# Fitting a nanobody to a CRM domain-containing protein

An arginine stands on a helix of this CRM domain-containing protein from Thermofilaceae, a positive charge beside a patch of oily and aromatic side chains. That surface is the site for our binder, a nanobody.

Target sequence: MRGGSRLRKLLRLPQGFITARTTSQTMSSSVFQRKDVPVVNVGKKGLDEGVIEEINNILESRGIVKVKLLKNFRETYGLSPEEVAVIISQRLGAEILGVRGFVIAFRKRRAA

Starting nanobody: QVQLVESGGGLVQPGGSLRLSCAASGSPIRHYTVGWYRQAPGEQRESVASMDPFGGTKYADSVKGRFTISRDNAKNTVALQMNSLKPEDTAVYYCHAARVRGLVRFDYWGQGTQVTVSS

Modelled complex:
Amino acid sequence: MRGGSRLRKLLRLPQGFITARTTSQTMSSSVFQRKDVPVVNVGKKGLDEGVIEEINNILESRGIVKVKLLKNFRETYGLSPEEVAVIISQRLGAEILGVRGFVIAFRKRRAA
Amino acid sequence: QVQLVESGGGLVQPGGSLRLSCAASGSPIRHYTVGWYRQAPGEQRESVASMDPFGGTKYADSVKGRFTISRDNAKNTVALQMNSLKPEDTAVYYCHAARVRGLVRFDYWGQGTQVTVSS
């Protein structure tokens, strides 16, 4: 699965554009196996202010976070993990490291 | 697959208010990031306000504090409350709905409604 054509259309949003890319099948697996990466669980309340603040605080303090979409979230909202990843990235300016099942990994965006 | 129809545009005096409405059909908008864009003659279309599926909003700096986006998923509608209107708000306003699936953006646009702020 070559990555050269993974993104044929760049996303352009009101505050600029963000590139969301699929990773290779193996690139993100080490992040998802690490137990030292904090995990924020997201339930039926969705991405309320508290959840967003918790994710942001972890990104600021640790540089990396995993977000787990719980069953009741999935049943309530019906959004794919990829869609949720883009929404969180747009809200926080976080870099998407990848998606594995219903877990999304983010890194704090590096200063240019 | 999503059809958007704007209404509520018109002529208003500076300092006045208008409420734009956007009726969506074809699919429920609950999963979409919805928003309003505007375009004045000779200008590029610019984002005015947006709301993601979880209610997170963003506004252009030029409209913050004056405009409020809302949506009603049960009625499948999007609204823009515009207060303290200025002549520079004169533009065609477009309803927009977007959804990202597998890194591909799918966009739907309305036909636009004219807002004119003038004495």

All structures and outcomes here are computed predictions, untested by experiment. Numbering runs sequentially along each chain, not by an antibody scheme.

Initially, the binder's CDR2 loop sets Phe54 among target Gly46, Leu47, Phe73, Tyr77, Leu79 and Ile87, while its Asp52 pairs with that arginine, Arg91. Each variant mutates the incumbent, the best binder so far, and its mutations carry forward only if it wins.

## Aspartate 52 to glutamate, lysine 58 to arginine, arginine 105 to lysine

Once these mutations are adopted, the binder is predicted to bind far more loosely. In the incumbent, Asp52 forms a salt bridge with target Arg91, Lys58 hydrogen-bonds to the target's Gln90 backbone, and Arg105 rests on target Lys9 and Leu11. Every charge is conserved, yet no reliable pose emerges, suggesting that geometry matters too.

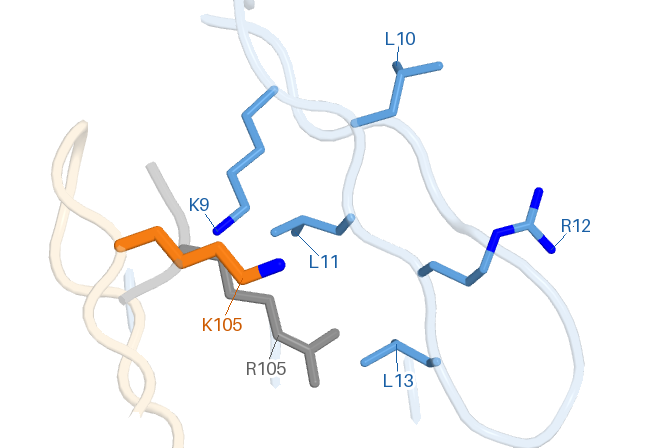
Arginine 105 to lysine, overlaid on the incumbent's pose near target Lys9 and Leu11, with the old side chain gray, the new orange and the target's blue. Only one of the repeated predictions is pictured each time, with dashes for its possible hydrogen bonds; the text follows the consensus of the predictions, so the two can differ.

## Histidine 31 to phenylalanine, serine 50 to valine, arginine 99 to asparagine

This form grips less tightly in the model. Binder Phe31 still meets target Leu79 but lacks histidine's hydrogen bond to the Tyr77 backbone, and neutral Asn99 gives up CDR3's salt bridge to target Glu83. The binder shifts and loses its Lys58 hydrogen bond as well, so missing polar links plausibly explain the decline.

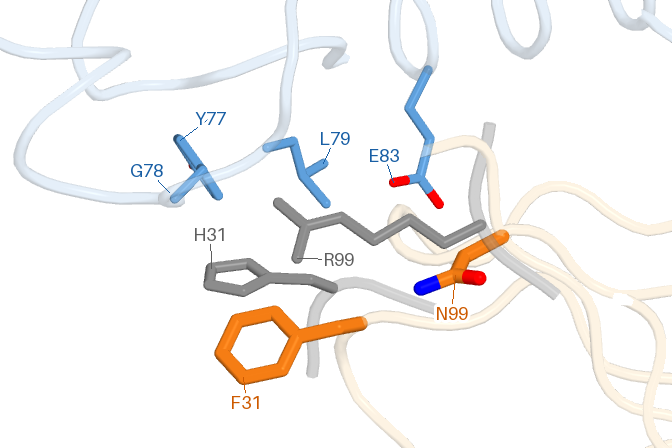
Histidine 31 to phenylalanine and arginine 99 to asparagine, near target Tyr77, Leu79 and Glu83.

## Aspartate 52 to asparagine, glycine 102 to serine

Were the binder to take on this pair, the expected result would be a large loss of binding. No dependable pose is found. Asparagine lacks the charge that pairs with target Arg91, although replacing the binder's flexible Gly102, which has no stable contact, could also disturb CDR3.

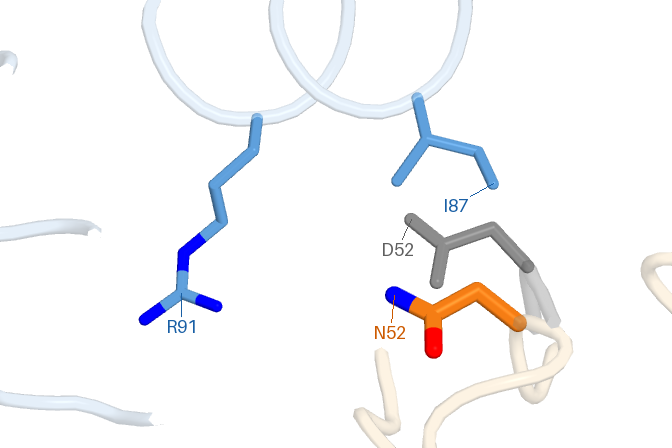
Aspartate 52 to asparagine, beside target Ile87 and Arg91.

## Histidine 31 to proline, arginine 105 to tryptophan

This variant is predicted to bind more strongly and becomes the incumbent. Binder Trp105 lies against target Pro14, replacing arginine's contacts with Lys9 and Leu11. In CDR1, Pro31 surrenders the hydrogen bond to target Tyr77, while binder Val100 leaves target Leu11. An uncharged ring may suit this basic stretch of target better than arginine, but neither mutation is tested alone.

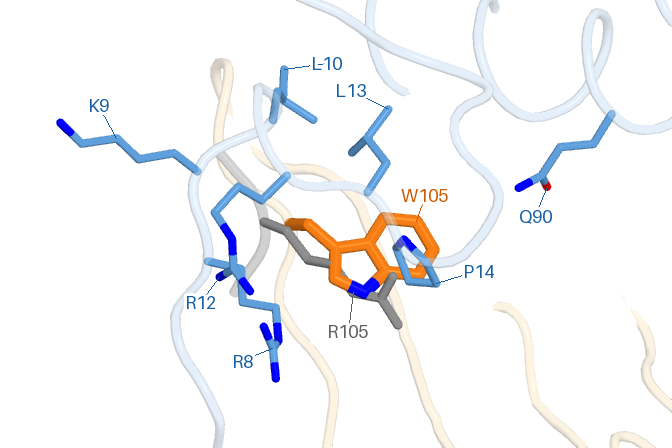
Arginine 105 to tryptophan, near target Lys9, Leu13 and Pro14.

## Arginine 30 to serine, tryptophan 105 to glutamate, aspartate 107 to asparagine

This trio yields a looser predicted binder than the incumbent. The pose moves, and binder Glu105 only grazes target Lys9, where tryptophan lay against Pro14. Binder Asn107 drops aspartate's salt bridge to target Arg6, and position 30 has no lasting contact either way.

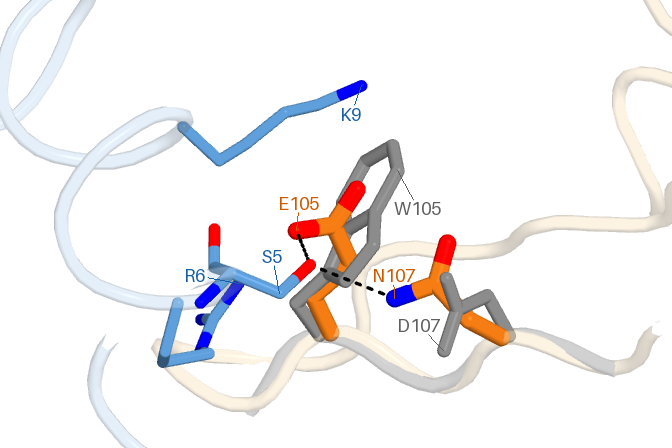
Tryptophan 105 to glutamate and aspartate 107 to asparagine near target Arg6 and Lys9, with the old binder overlaid on the new pose.

## Phenylalanine 54 to glutamine, valine 104 to phenylalanine, phenylalanine 106 to tyrosine

Upon these mutations, the modelled complex forms far less readily. Its arrangement is uncertain, but polar glutamine seems a poor match for the oily pocket around target Leu47 and Phe73. The binder's Val104 and Phe106 have only glancing contacts to lose.

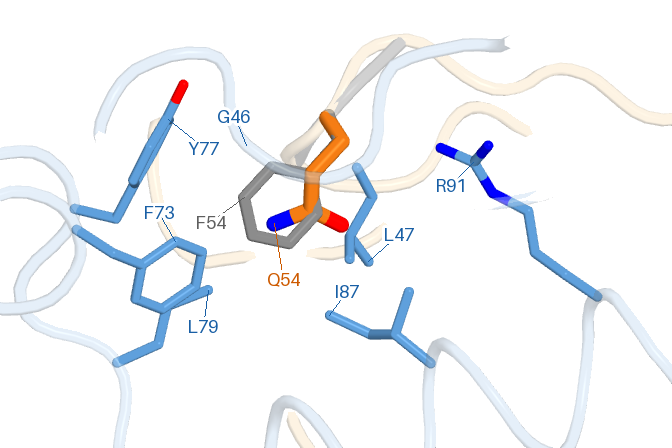
Phenylalanine 54 to glutamine, overlaid on the incumbent's pose among target Leu47, Phe73 and Tyr77.

## Proline 53 to threonine, glycine 56 to aspartate, aspartate 107 to asparagine

With these adopted, the binder is expected to bind far more loosely. It cannot be placed reliably. The incumbent's Pro53 sits against target Leu79 and Ile87, and its Gly56 brushes Arg91; replacing proline and glycine may reshape CDR2. The charge that pairs with target Arg6 also goes.

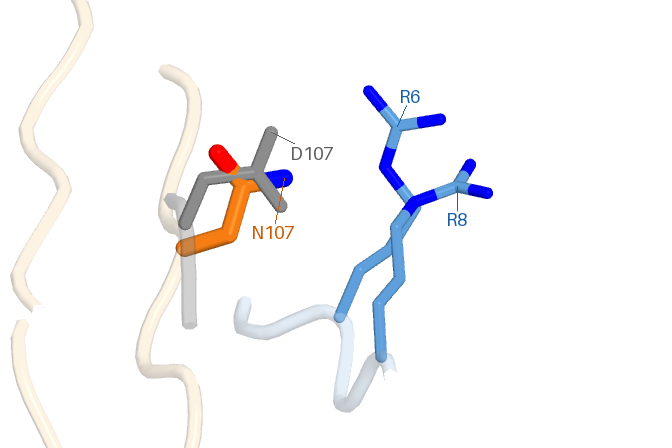
Aspartate 107 to asparagine, overlaid on the incumbent's pose near target Arg6 and Arg8.

## Proline 31 to leucine, phenylalanine 54 to leucine, arginine 99 to glycine

This form has a far weaker predicted grip. It removes both the ring in the target's pocket and the charge facing target Glu83. Either could matter, and without a trustworthy pose the explanation stays tentative.

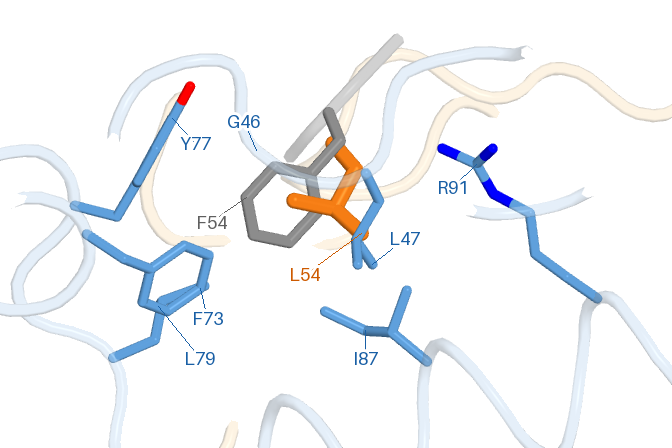
Phenylalanine 54 to leucine, overlaid on the incumbent's pose among target Leu47, Phe73 and Tyr77.

## Phenylalanine 54 to tyrosine, glycine 55 to glutamate, valine 104 to tyrosine

Taking on these mutations would bring a large predicted loss of binding. No convincing pose results. Tyrosine keeps the ring but may bury a hydroxyl among oily target residues, while glutamate, despite nearby target Arg91, may strain a turn that glycine allows.

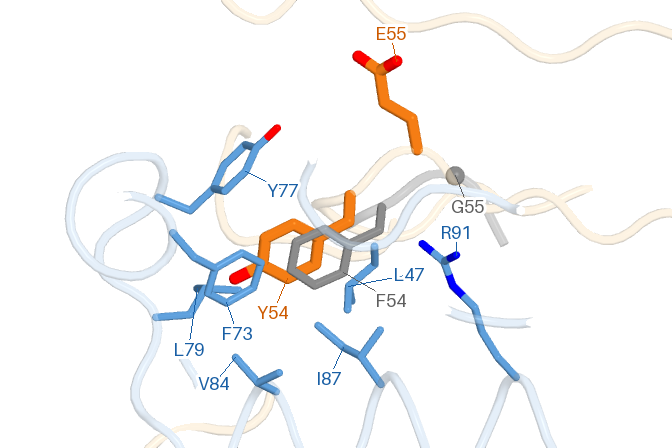
Phenylalanine 54 to tyrosine and glycine 55 to glutamate, near target Phe73, Ile87 and Arg91.

## Arginine 99 to lysine, valine 100 to alanine, valine 104 to aspartate

This variant is expected to show far weaker binding than the incumbent. Binder Lys99 trades the salt bridge with target Glu83 for a hydrogen bond to the Gly78 backbone. The smaller Ala100 gains a backbone hydrogen bond to target Glu83 but loses Leu10 and Val86. As the binder moves, its Tyr37 bonds to the target's Gln15 backbone and its Lys58 releases Gln90. The new bonds apparently cannot repay the losses.

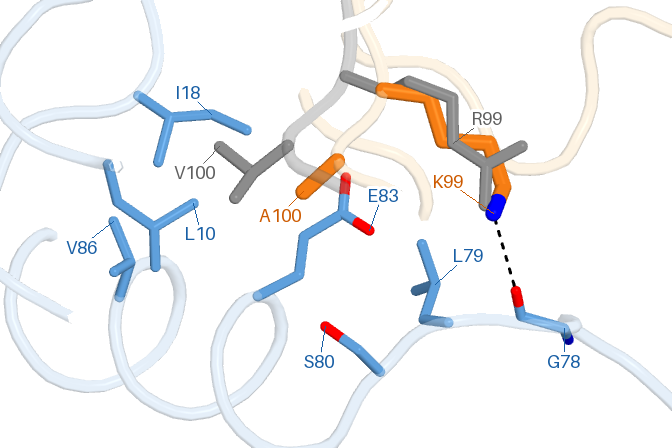
Valine 100 to alanine and arginine 99 to lysine, near target Gly78, Glu83 and Val86.

## Proline 31 to serine, aspartate 52 to glutamate, phenylalanine 54 to isoleucine

The result here is a far looser computed binder. Its placement is unresolved. Glutamate may overreach target Arg91, and branched isoleucine may fit the pocket less well than a flat ring.

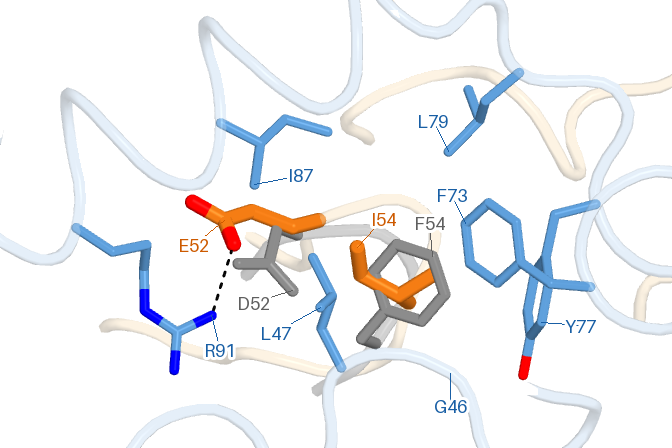
Phenylalanine 54 to isoleucine and aspartate 52 to glutamate, near target Phe73, Ile87 and Arg91.

## Arginine 101 to alanine, tyrosine 108 to tryptophan

Upon this pair of mutations, the complex is predicted to form less readily. Binder Arg101 only skims target Glu83, alanine loses that touch, and position 108 makes no regular contact before or after. The contacts do little to explain this result.

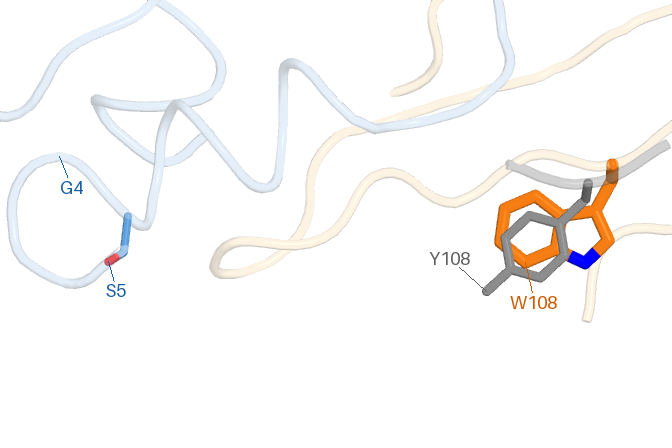
Tyrosine 108 to tryptophan, with target Gly4 and Ser5.

## Phenylalanine 54 to tryptophan, leucine 103 to isoleucine

Once these are in place, the modelled binder holds far more loosely. No clear pose emerges. Since binder Leu103 merely brushes target Lys9 and Leu10, the likelier cause is that tryptophan is too bulky for the pocket.

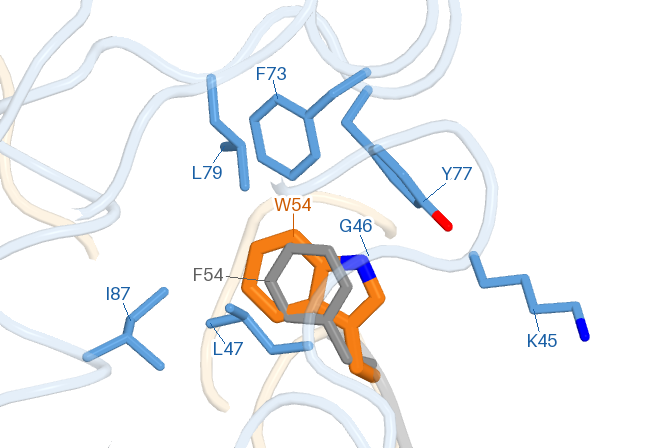
Phenylalanine 54 to tryptophan, among target Leu47, Phe73 and Tyr77.

## Valine 100 to aspartate, glycine 102 to tyrosine, aspartate 107 to tyrosine

This form is predicted to grip far less tightly, with no reliable pose. The incumbent's Val100 nestles against target Leu10, Glu83 and Val86, where aspartate would probably be repelled by the acid and poorly hydrated. Binder Tyr107 also cannot keep the salt bridge to target Arg6.

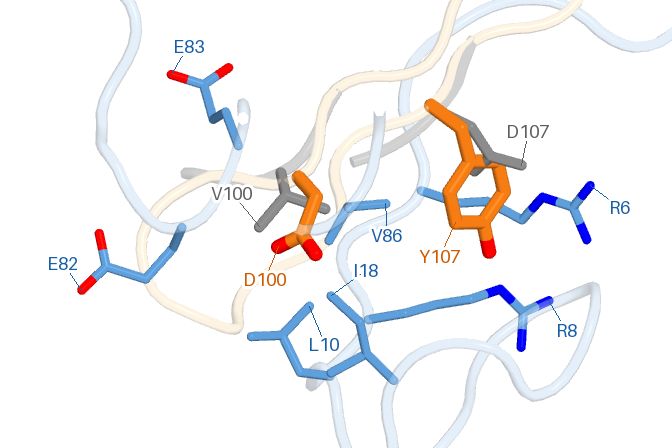
Aspartate 107 to tyrosine and valine 100 to aspartate, overlaid on the incumbent's pose near target Arg6, Glu83 and Val86.

## Proline 53 to serine, tyrosine 108 to serine

Were the binder to adopt both serines, predicted binding would fall sharply. The pose changes, and binder Ser53 hardly reaches target Leu79 and Ile87. Proline's nonpolar ring probably supplies both packing and stiffness, though position 108 could matter indirectly.

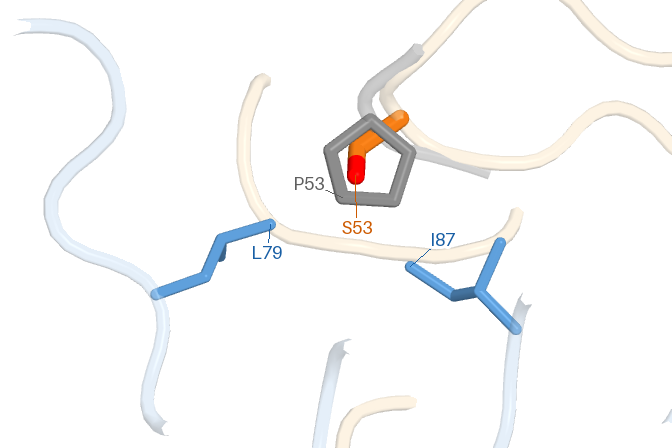
Proline 53 to serine, beside target Leu79 and Ile87.

## Arginine 30 to serine, alanine 98 to serine, aspartate 107 to asparagine

This variant is expected to show stronger binding and becomes the incumbent. None of the new residues holds a stable contact, and the salt bridge to target Arg6 disappears. However, the binder resettles with its Trp105 against target Val86, so the benefit may be indirect. The mutations at 30 and 107 also appear in the losing Glu105 variant, which suggests that replacing tryptophan is the problem there, unless Ser98 makes the difference here.

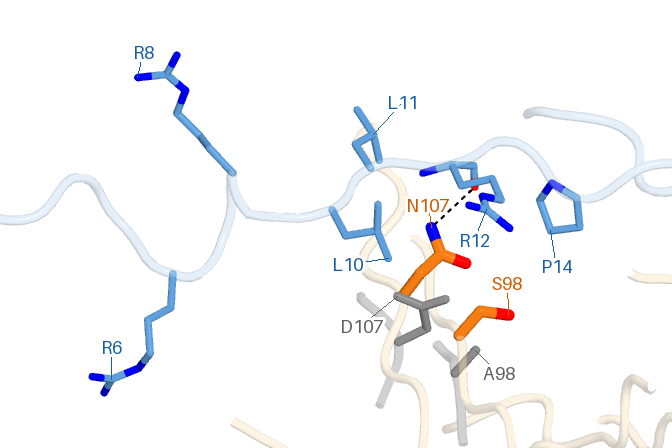
Aspartate 107 to asparagine and alanine 98 to serine, with target Arg6, Leu10 and Pro14.

## Serine 50 to tyrosine, phenylalanine 54 to leucine, phenylalanine 106 to tyrosine

This combination gives a far looser predicted binder than the incumbent. In an altered pose, binder Leu54 keeps most pocket contacts and gains a backbone hydrogen bond to target Arg91, but misses Gly46. The binder's Tyr50 grazes target Gln90, and its Trp105 picks up target Ile18. Leucine may underfill the pocket, though the contacts alone hardly explain so large a drop.

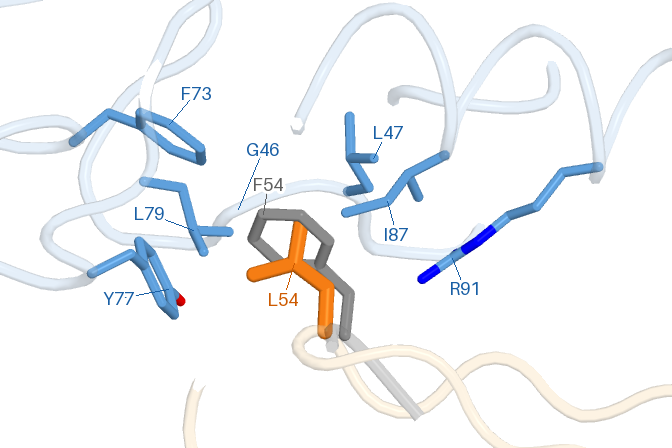
Phenylalanine 54 to leucine, among target Gly46, Phe73 and Arg91.

## What this target wants

The best design is predicted to bind far better than the start. It carries arginine 30 to serine, histidine 31 to proline, alanine 98 to serine, arginine 105 to tryptophan and aspartate 107 to asparagine.

Final nanobody: QVQLVESGGGLVQPGGSLRLSCAASGSPISPYTVGWYRQAPGEQRESVASMDPFGGTKYADSVKGRFTISRDNAKNTVALQMNSLKPEDTAVYYCHASRVRGLVWFNYWGQGTQVTVSS

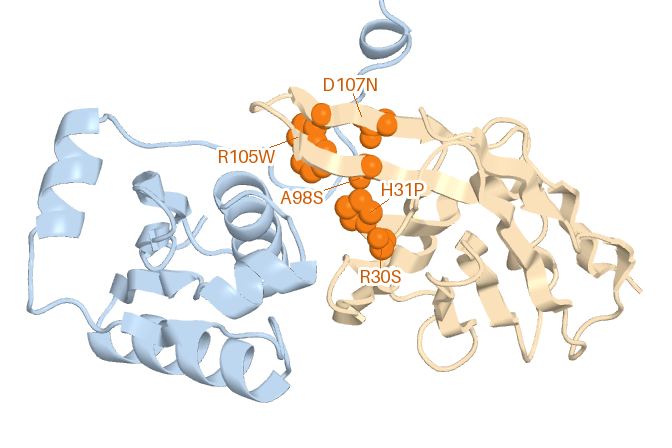
The final complex, with the target pale blue, the binder pale orange and mutated side chains as orange spheres.

Because mutations always come in groups, preferences at single positions are inferences. The predictions favor an intact CDR2: a short acid at 52 for target Arg91, proline at 53 against target Leu79 and Ile87, phenylalanine at 54 in the hydrophobic pocket, and lysine at 58 for the target's Gln90 backbone.

In CDR3, they favor arginine at 99 for target Glu83, nonpolar valine at 100 against target Val86, and a large aromatic at 105 against target Leu13 and Val86, with binder Leu103 resting on target Glu82. The bonds from the binder's original His31 and Asp107 appear dispensable. The changes to avoid are resizing or adding polarity to its Phe54, altering the neighboring CDR2 residues, breaking the salt bridges at 52 and 99, and placing acids at 100 or 105.